Interviewer: One aspartate on the target meets the starting nanobody through a salt bridge, a backbone hydrogen bond and an aromatic ring. The target is a four helix bundle protein from Candidatus Kerfeldbacteria.

Its sequence: MKEFKNYKDLDIWKKSFAFGLMIFDLCKKIPDNSVNRVLINQIIRSVTSIAGNIAEGSGASTKKDFINYLNNARKSAIETDNWRVFIFKTNQIASSSKEMLKAKSEEIIRILTTIIKNSKK

The starting nanobody: DVQLVESGGGLVQPGGSLRLSCAASESISNFLSLAWYRQGPGEQRELVAVITVFDDTDYADSVKGRFTISRDNAKNMVYLLMSNLRPEDTAVYYCNRLDGEPWGQGTQVTVSS

Folding the sequences together gives this model.
């Protein structure tokens, strides 16, 4: 099994990290109320887990373990998309921001799904 | 940031072969998956072949058994060997990572009847 020397070089890690920062920026812009505080807590935990699982997986000693971490990253990405939908439906968000965040969310899920699918041989 | 430049296209007869090349400006091992896409006249861009960082491959049904994707990490190159070409394989071929970032100019493959 080939180990990755630096998880920060992995493109999917970079994309997941950047997406996390975009979600942080979104969270700063929505009103501070009890519903939003719950949504913010949930989405921050799930979005940071995407990059976190990729980073942890980069240290795996087997392909099987690496793919398990990527599957956890994909589950976190799907969960993040769920919370994004809640935030978009319960807050006023600029259309361009909604389009960009939705596209980035779907892109990360697609990338992770493809690698997992193609690696189960 | 990453540049992926396609080459090796051309005009071939049906049944012929071509090898497409894709040169990367940074280590291709940074990407968990790399792919070839194609776009025929008036068509949407479609995924043709995928190769993972573990050298697992997958292909569109229309090219399975005829096309082979491969990579050379030392040269930062991805290849598409196309055999038994058909007129419907005529398209501009693109190499990219799966993220949908800006597309290169591609390389034209034309299979003349």
């Amino acid at each position: 099994m080939k180990e990755f020397k630096n998880y920060k070089d992995l493109d999917i890690w970079k994309k997941s990290f950047a997406f996390g920062l975009m979600i942080f920026d979104l969270c700063k812009k929505i009103p501070d109320n009890s519903v939003n505080r719950v949504l913010i807590n949930q989405i921050i935990r799930s979005v940071t887990s995407i990059a976190g699982n990729i980073a942890e997986g980069s240290g795996a000693s087997t392909k099987k373990d690496f793919i398990n971490y990527l599957n956890n990253a994909r589950k976190s990405a799907i969960e993040t998309d769920n919370w994004r939908v809640f935030i978009f439906k319960t807050n006023q968000i600029a259309s361009s921001s909604k389009e960009m965040l939705k596209a980035k969310s779907e892109e990360i899920i697609r990338i992770l799904t493809t690698i997992i699918k193609n690696s189960k041989k | 940031d990453v540049q992926l430049v396609e080459s090796g296209g051309g005009l071939v007869q049906p049944g012929g072969s071509l090898r497409l090349s894709c040169a990367a400006s940074e280590s291709i091992s940074n990407f968990l998956s790399l792919a070839w896409y194609r776009q025929g006249p008036g068509e949407q861009r479609e995924l043709v072949a995928v190769i993972t960082v573990f050298d697992d491959t997958d292909y569109a049904d229309s090219v399975k058994g005829r096309f082979t994707i491969s990579r050379d990490n030392a040269k930062n190159m991805v290849y598409l060997l196309m055999s038994n070409l058909r007129p419907e394989d005529t398209a501009v071929y693109y190499c990219n990572r799966l993220d949908g970032e800006p597309w290169g100019q591609g390389t034209q493959v034309t299979v003349s009847s």

Designer: All structures and outcomes here come from a predictive model, and none from an experiment. Numbering runs sequentially along each chain and follows no antibody scheme. Each trial edits the incumbent, the best binder so far, and is judged against it.

Interviewer: What happens with valine in place of Phe54 and proline in place of Leu98?

Designer: Predicted binding is weaker, so the starting design stays. Phe54 lies against the target's Met1, Lys63 and Phe66, and Leu98 against its Thr114, but the variant cannot be placed reliably. Losing the ring or constraining the CDR3 backbone could be responsible.

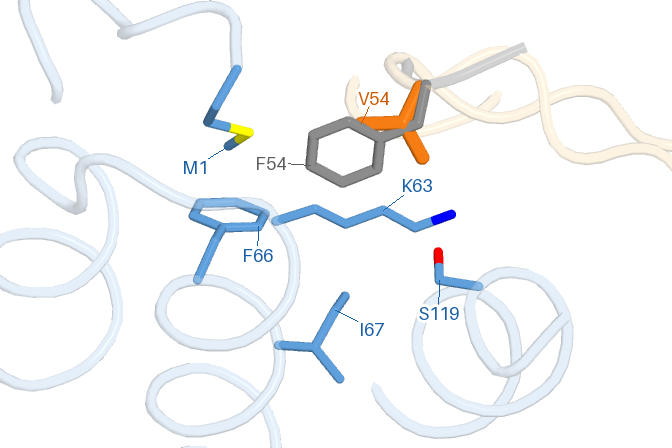
Valine (orange) in place of Phe54 (gray), overlaid on the earlier pose, near target Met1, Lys63 and Phe66 (blue). In every panel, a dashed line is a polar contact in that particular model; the discussion ignores those that don't recur across predictions.

Interviewer: And serine in place of Thr52, with isoleucine in place of Val53?

Designer: That comes out far ahead in the prediction and becomes the incumbent. Both CDR2 positions loosen their own packing, 52 on the target's Ile115 and Asn118, and 53 on its Phe4. Neighbouring Phe54, however, gains target Ile67 and Ile115, so the pair may let that ring settle better.

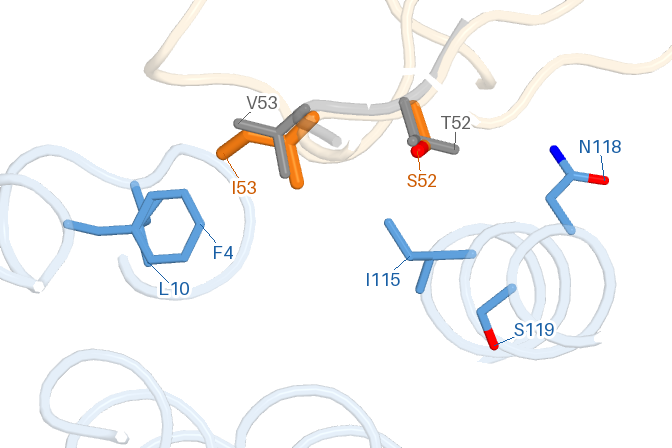
Serine in place of Thr52 and isoleucine in place of Val53, near target Phe4, Ile115 and Asn118.

Interviewer: Serine in place of Val50, and tyrosine in place of Asp58?

Designer: The pair is predicted to be harmful and is dropped. Position 50 only brushes the target either way. Tyrosine gives up Asp58's salt bridge to target Lys121, a plausible cost, and the binder's Asp56 stops packing against target Asn118.

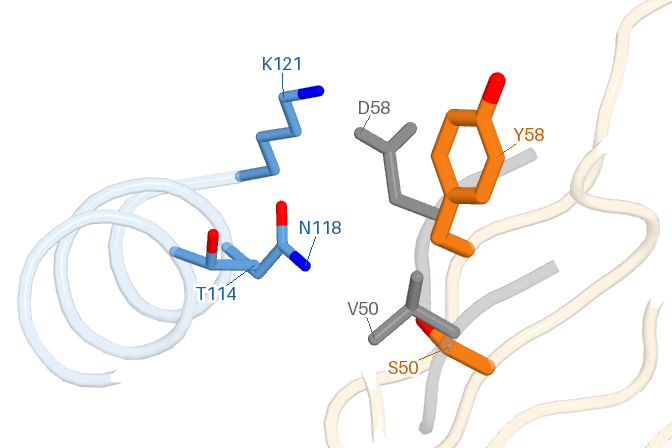
Serine in place of Val50 and tyrosine in place of Asp58, near target Asn118 and Lys121.

Interviewer: How about isoleucine in place of Ser33 and leucine in place of Gly100?

Designer: Predicted binding is stronger, and both carry forward. Ile33 rests on the target's Thr114 and Ile115, which serine only grazes. Leu100 reaches target Lys15 and Glu107, where glycine has no lasting contact. The binder's Leu98 also gains a backbone hydrogen bond to target Arg110, though Asp99 loses its salt bridge there. The added packing probably outweighs that loss.

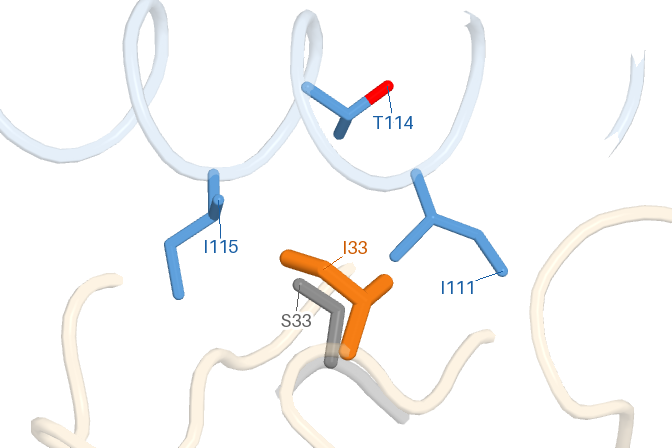
Isoleucine in place of Ser33, near target Ile111, Thr114 and Ile115.

Interviewer: Serine in place of Asp56, with phenylalanine in place of Leu98?

Designer: This falls far behind in the prediction, with no dependable placement. In the incumbent, Asp56 pairs with target Lys63, and Leu98 fits against target Arg110, Ile111 and Thr114. Serine removes the charge, and phenylalanine may be too bulky.

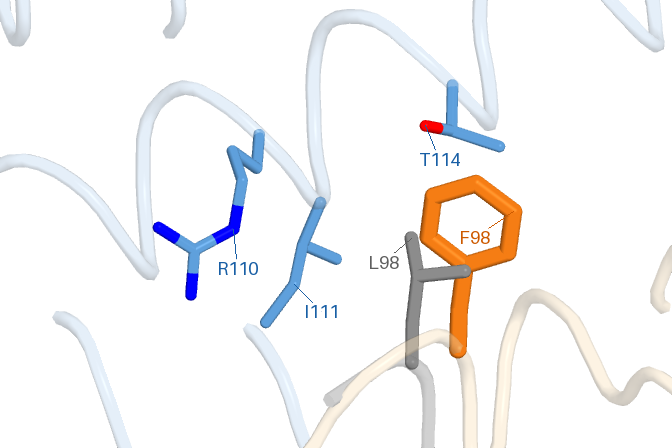
Phenylalanine in place of Leu98, near target Arg110, Ile111 and Thr114.

Interviewer: What of leucine in place of Phe31 and tryptophan in place of Phe54?

Designer: They are predicted to be very damaging, and the docking becomes uncertain. Phe31 covers target Asp11, while Phe54 sits among target Lys63, Phe66, Ile67 and Ile115. Tryptophan may overfill that space, though either edit could be at fault.

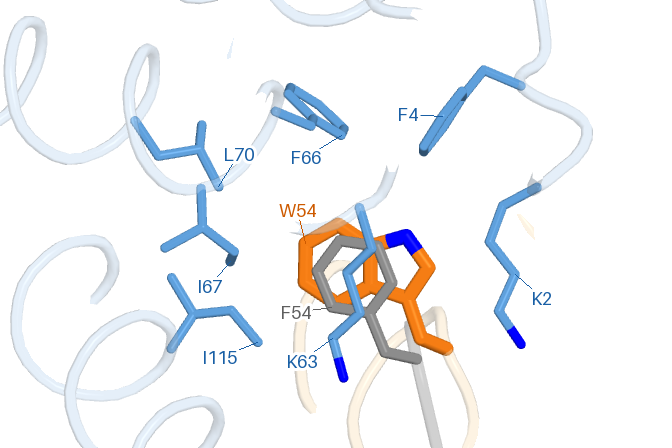
Tryptophan in place of Phe54, near target Lys63, Phe66, Ile67 and Ile115.

Interviewer: Threonine in place of Ile33, and valine in place of Ser52?

Designer: Predicted binding is much weaker, and no convincing complex forms. Both incumbent residues touch target Ile115. Threonine offers it less nonpolar surface, while valine, branched like the original Thr52, may crowd the loop.

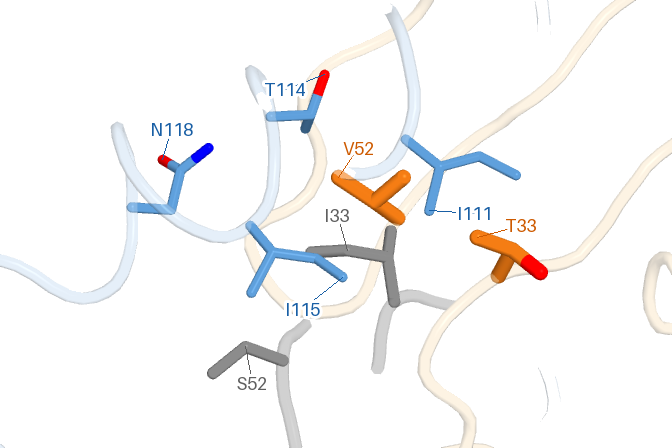
Threonine in place of Ile33 and valine in place of Ser52, near target Thr114 and Ile115.

Interviewer: How do glutamine in place of Asp58 and asparagine in place of Asp99 fare?

Designer: They come out behind in the prediction. Asn99 keeps the same contacts with target Arg110. Gln58 still touches target Lys121 but cannot form the salt bridge, which again suggests that the charge at 58 matters.

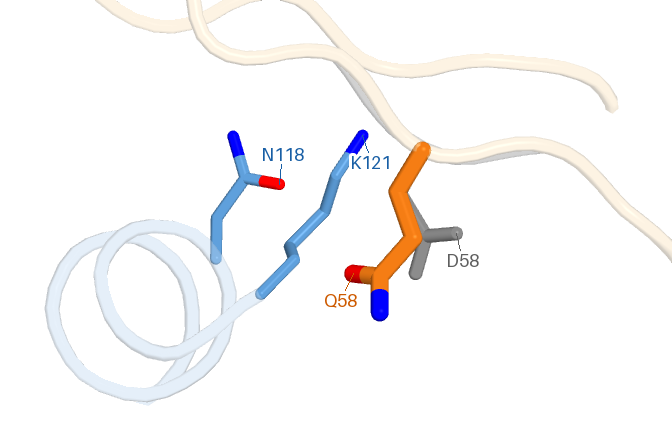
Glutamine in place of Asp58, near target Asn118 and Lys121.

Interviewer: And threonine in place of Ile33 alongside serine in place of Leu100?

Designer: Together they are predicted to be very harmful. Thr33 keeps target Ile115 but loses Thr114. Ser100 trades packing against target Lys15 and Glu107 for a hydrogen bond to that glutamate, and the binder's Arg97 now lies near the like-charged Lys15. The new bond apparently cannot repay those costs.

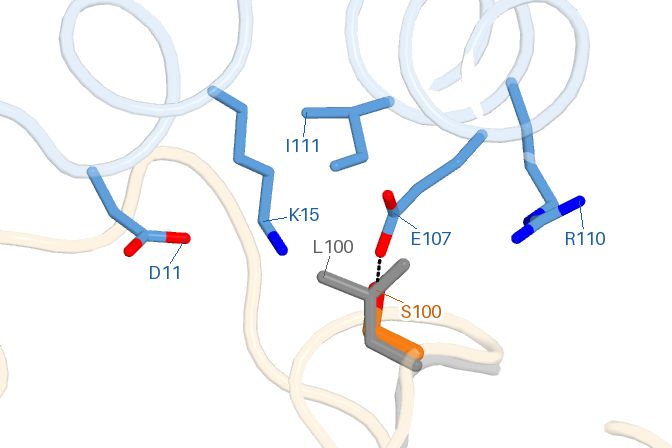
Serine in place of Leu100, near target Lys15 and Glu107.

Interviewer: Aspartate in place of Asn30, with leucine in place of Phe54?

Designer: The prediction puts that far behind and leaves its position unresolved. Asn30 touches the target's Lys5 and Asp9 and bonds backbone to backbone with its Asp11. Those aspartates might repel another, and leucine lacks Phe54's broad, flat face.

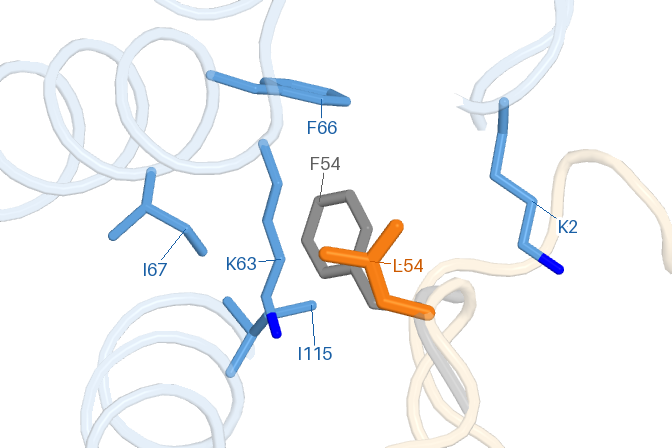
Leucine in place of Phe54, overlaid on the earlier pose, near target Phe66, Ile67 and Ile115.

Interviewer: What about serine in place of Asn30 and arginine in place of Leu32?

Designer: Predicted binding is far weaker, without a trustworthy arrangement. Leu32 nestles among the target's Ile12, Leu70, Ile111 and Ile115. Burying a charge there is probably costly, although serine may also sacrifice Asn30's contacts.

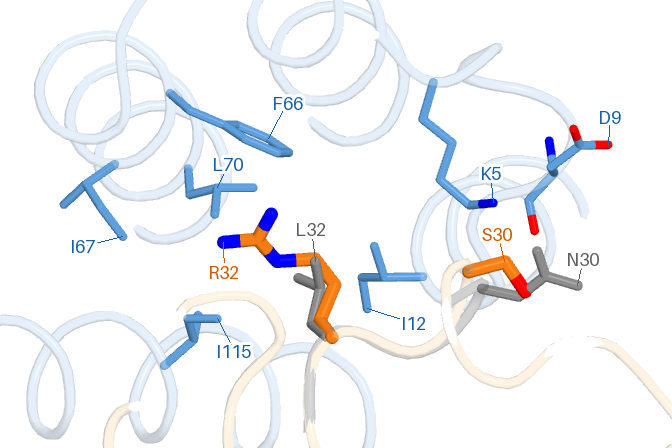
Serine in place of Asn30 and arginine in place of Leu32, overlaid on the earlier pose, near target Asp9, Ile12 and Leu70.

Interviewer: Tryptophan in place of Phe31, and isoleucine in place of Leu100?

Designer: That trial comes out behind in the prediction. Trp31 still covers target Asp11, but Ile100 keeps target Glu107 while losing Lys15. CDR1 contacts shift too, gaining target Leu10 but losing Leu70 and the hydrogen bonds to Lys5, so no single cause stands out.

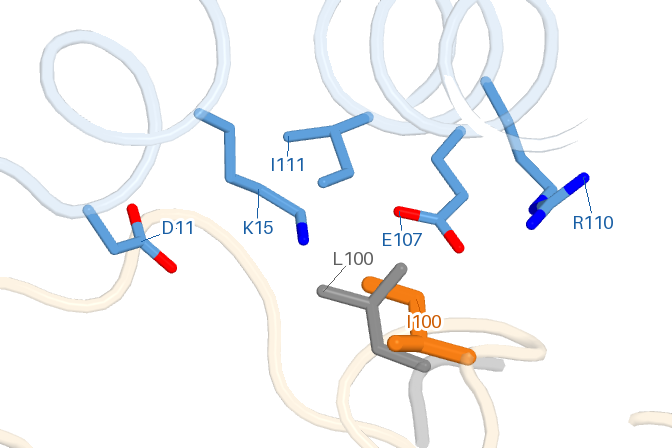
Isoleucine in place of Leu100, near target Lys15 and Glu107.

Interviewer: Valine in place of Phe54, plus tryptophan in place of Asp58?

Designer: The combination is predicted to be severely damaging, and the model cannot settle on a complex. It removes both the ring beside target Phe66 and the charge facing target Lys121.

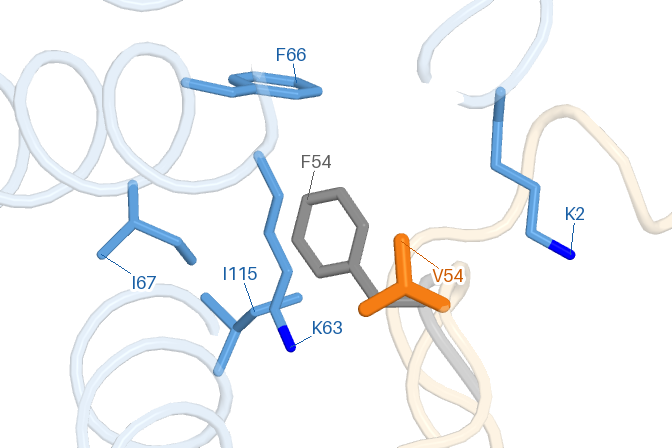
Valine in place of Phe54, overlaid on the earlier pose, near target Phe66, Ile67 and Ile115.

Interviewer: And leucine in place of Phe54, with aspartate in place of Leu100?

Designer: Predicted binding is much weaker, and the new contacts are too uncertain to read. Besides losing the ring, this would put a negative charge beside target Glu107, where repulsion is plausible.

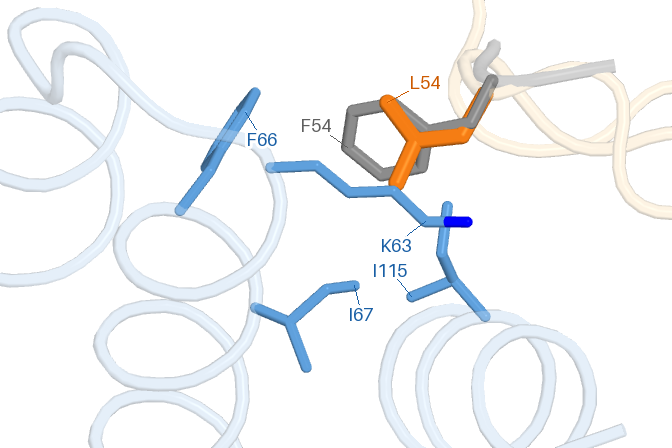
Leucine in place of Phe54, overlaid on the earlier pose, near target Lys63, Phe66 and Ile67.

Interviewer: What comes of leucine in place of Asp99 and serine in place of Leu100?

Designer: They land far behind in the prediction. Leu99 preserves the packing and backbone hydrogen bond with target Arg110. Ser100 again swaps packing for a hydrogen bond to target Glu107, making it the likelier cause, though CDR1 also loses its bonds to target Lys5.

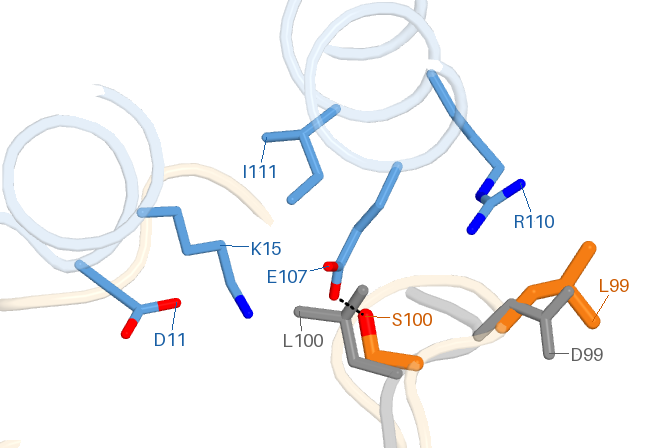
Leucine in place of Asp99 and serine in place of Leu100, near target Lys15, Glu107 and Arg110.

Interviewer: Tyrosine in place of Ser27, and leucine in place of Val50?

Designer: The pair is predicted to be advantageous and gives a new incumbent. The longer Leu50 rests against target Asn118, which valine only skims. Position 27 makes no consistent contact before or after, so the contacts point to leucine without excluding a role for tyrosine.

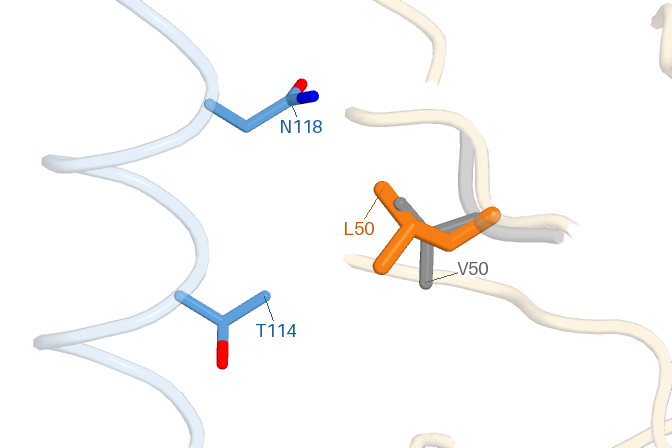
Leucine in place of Val50, near target Thr114 and Asn118.

Interviewer: How about tyrosine in place of Asn30 and lysine in place of Leu100?

Designer: Predicted binding is weaker. Tyr30 keeps the backbone bond to target Asp11 and adds Phe4, but Lys100 loses leucine's packing. The binder's Asp99 gains a salt bridge to target Lys15 while losing its backbone bond to Arg110. The losses in CDR3 seem to dominate.

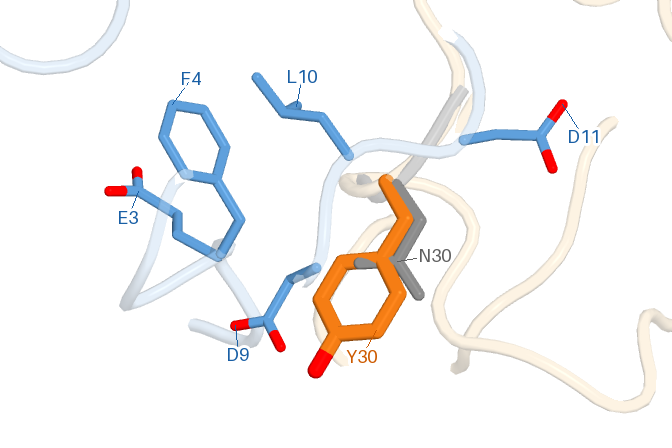
Tyrosine in place of Asn30, near target Phe4, Asp9 and Asp11.

Interviewer: Methionine in place of Phe54, with proline in place of Leu98?

Designer: That is predicted to be highly damaging, leaving no reliable placement. Flexible methionine may be a poor substitute for the ring, and proline could distort the backbone that bonds to target Arg110.

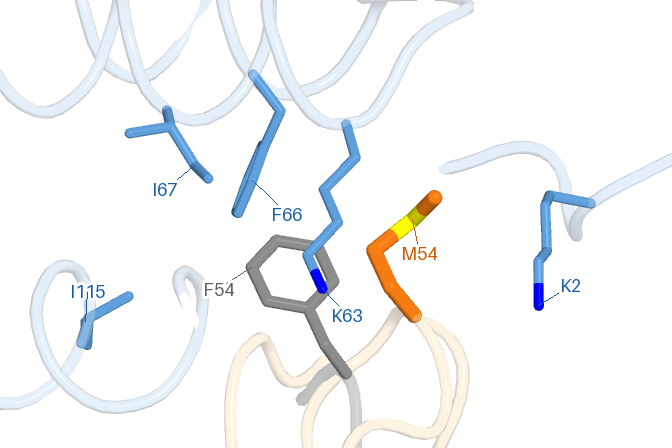
Methionine in place of Phe54, near target Lys63, Phe66, Ile67 and Ile115.

Interviewer: Which design is best overall?

Designer: The incumbent carrying Tyr27, Ile33, Leu50, Ser52, Ile53 and Leu100. It comes out far ahead of the start in the prediction, with a confidently modelled interface.

Its sequence: DVQLVESGGGLVQPGGSLRLSCAASEYISNFLILAWYRQGPGEQRELVALISIFDDTDYADSVKGRFTISRDNAKNMVYLLMSNLRPEDTAVYYCNRLDLEPWGQGTQVTVSS

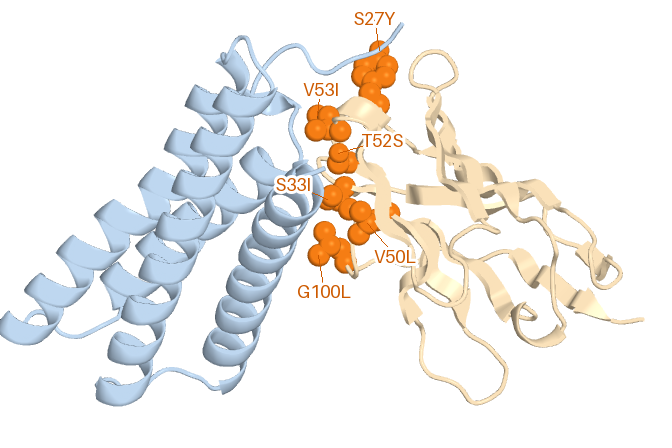
The final complex, target pale blue and binder pale orange, with side chains that differ from the start as orange spheres.

Interviewer: So what does this target want from a binder?

Designer: The predictions favor a nonpolar centre, with the binder's Leu32, Ile33 and Phe54 gathered around target Ile115, supported by a small serine at 52 beside isoleucine at 53. They also favor leucines at 50, 98 and 100, lying against the helices. Even target Lys15 and Glu107 offer carbon chains to pack against.

Around that centre, the favored design keeps Asp56 and Asp58 opposite target Lys63 and Lys121, while Arg97 and the backbone of Asn30 hold target Asp11.

The predictions argue against replacing Phe54, adding charge at 32, removing it at 58, placing proline or a bulky ring at 98, and making 33 or 100 polar. Because the edits come in pairs, each preference for a single position remains an inference.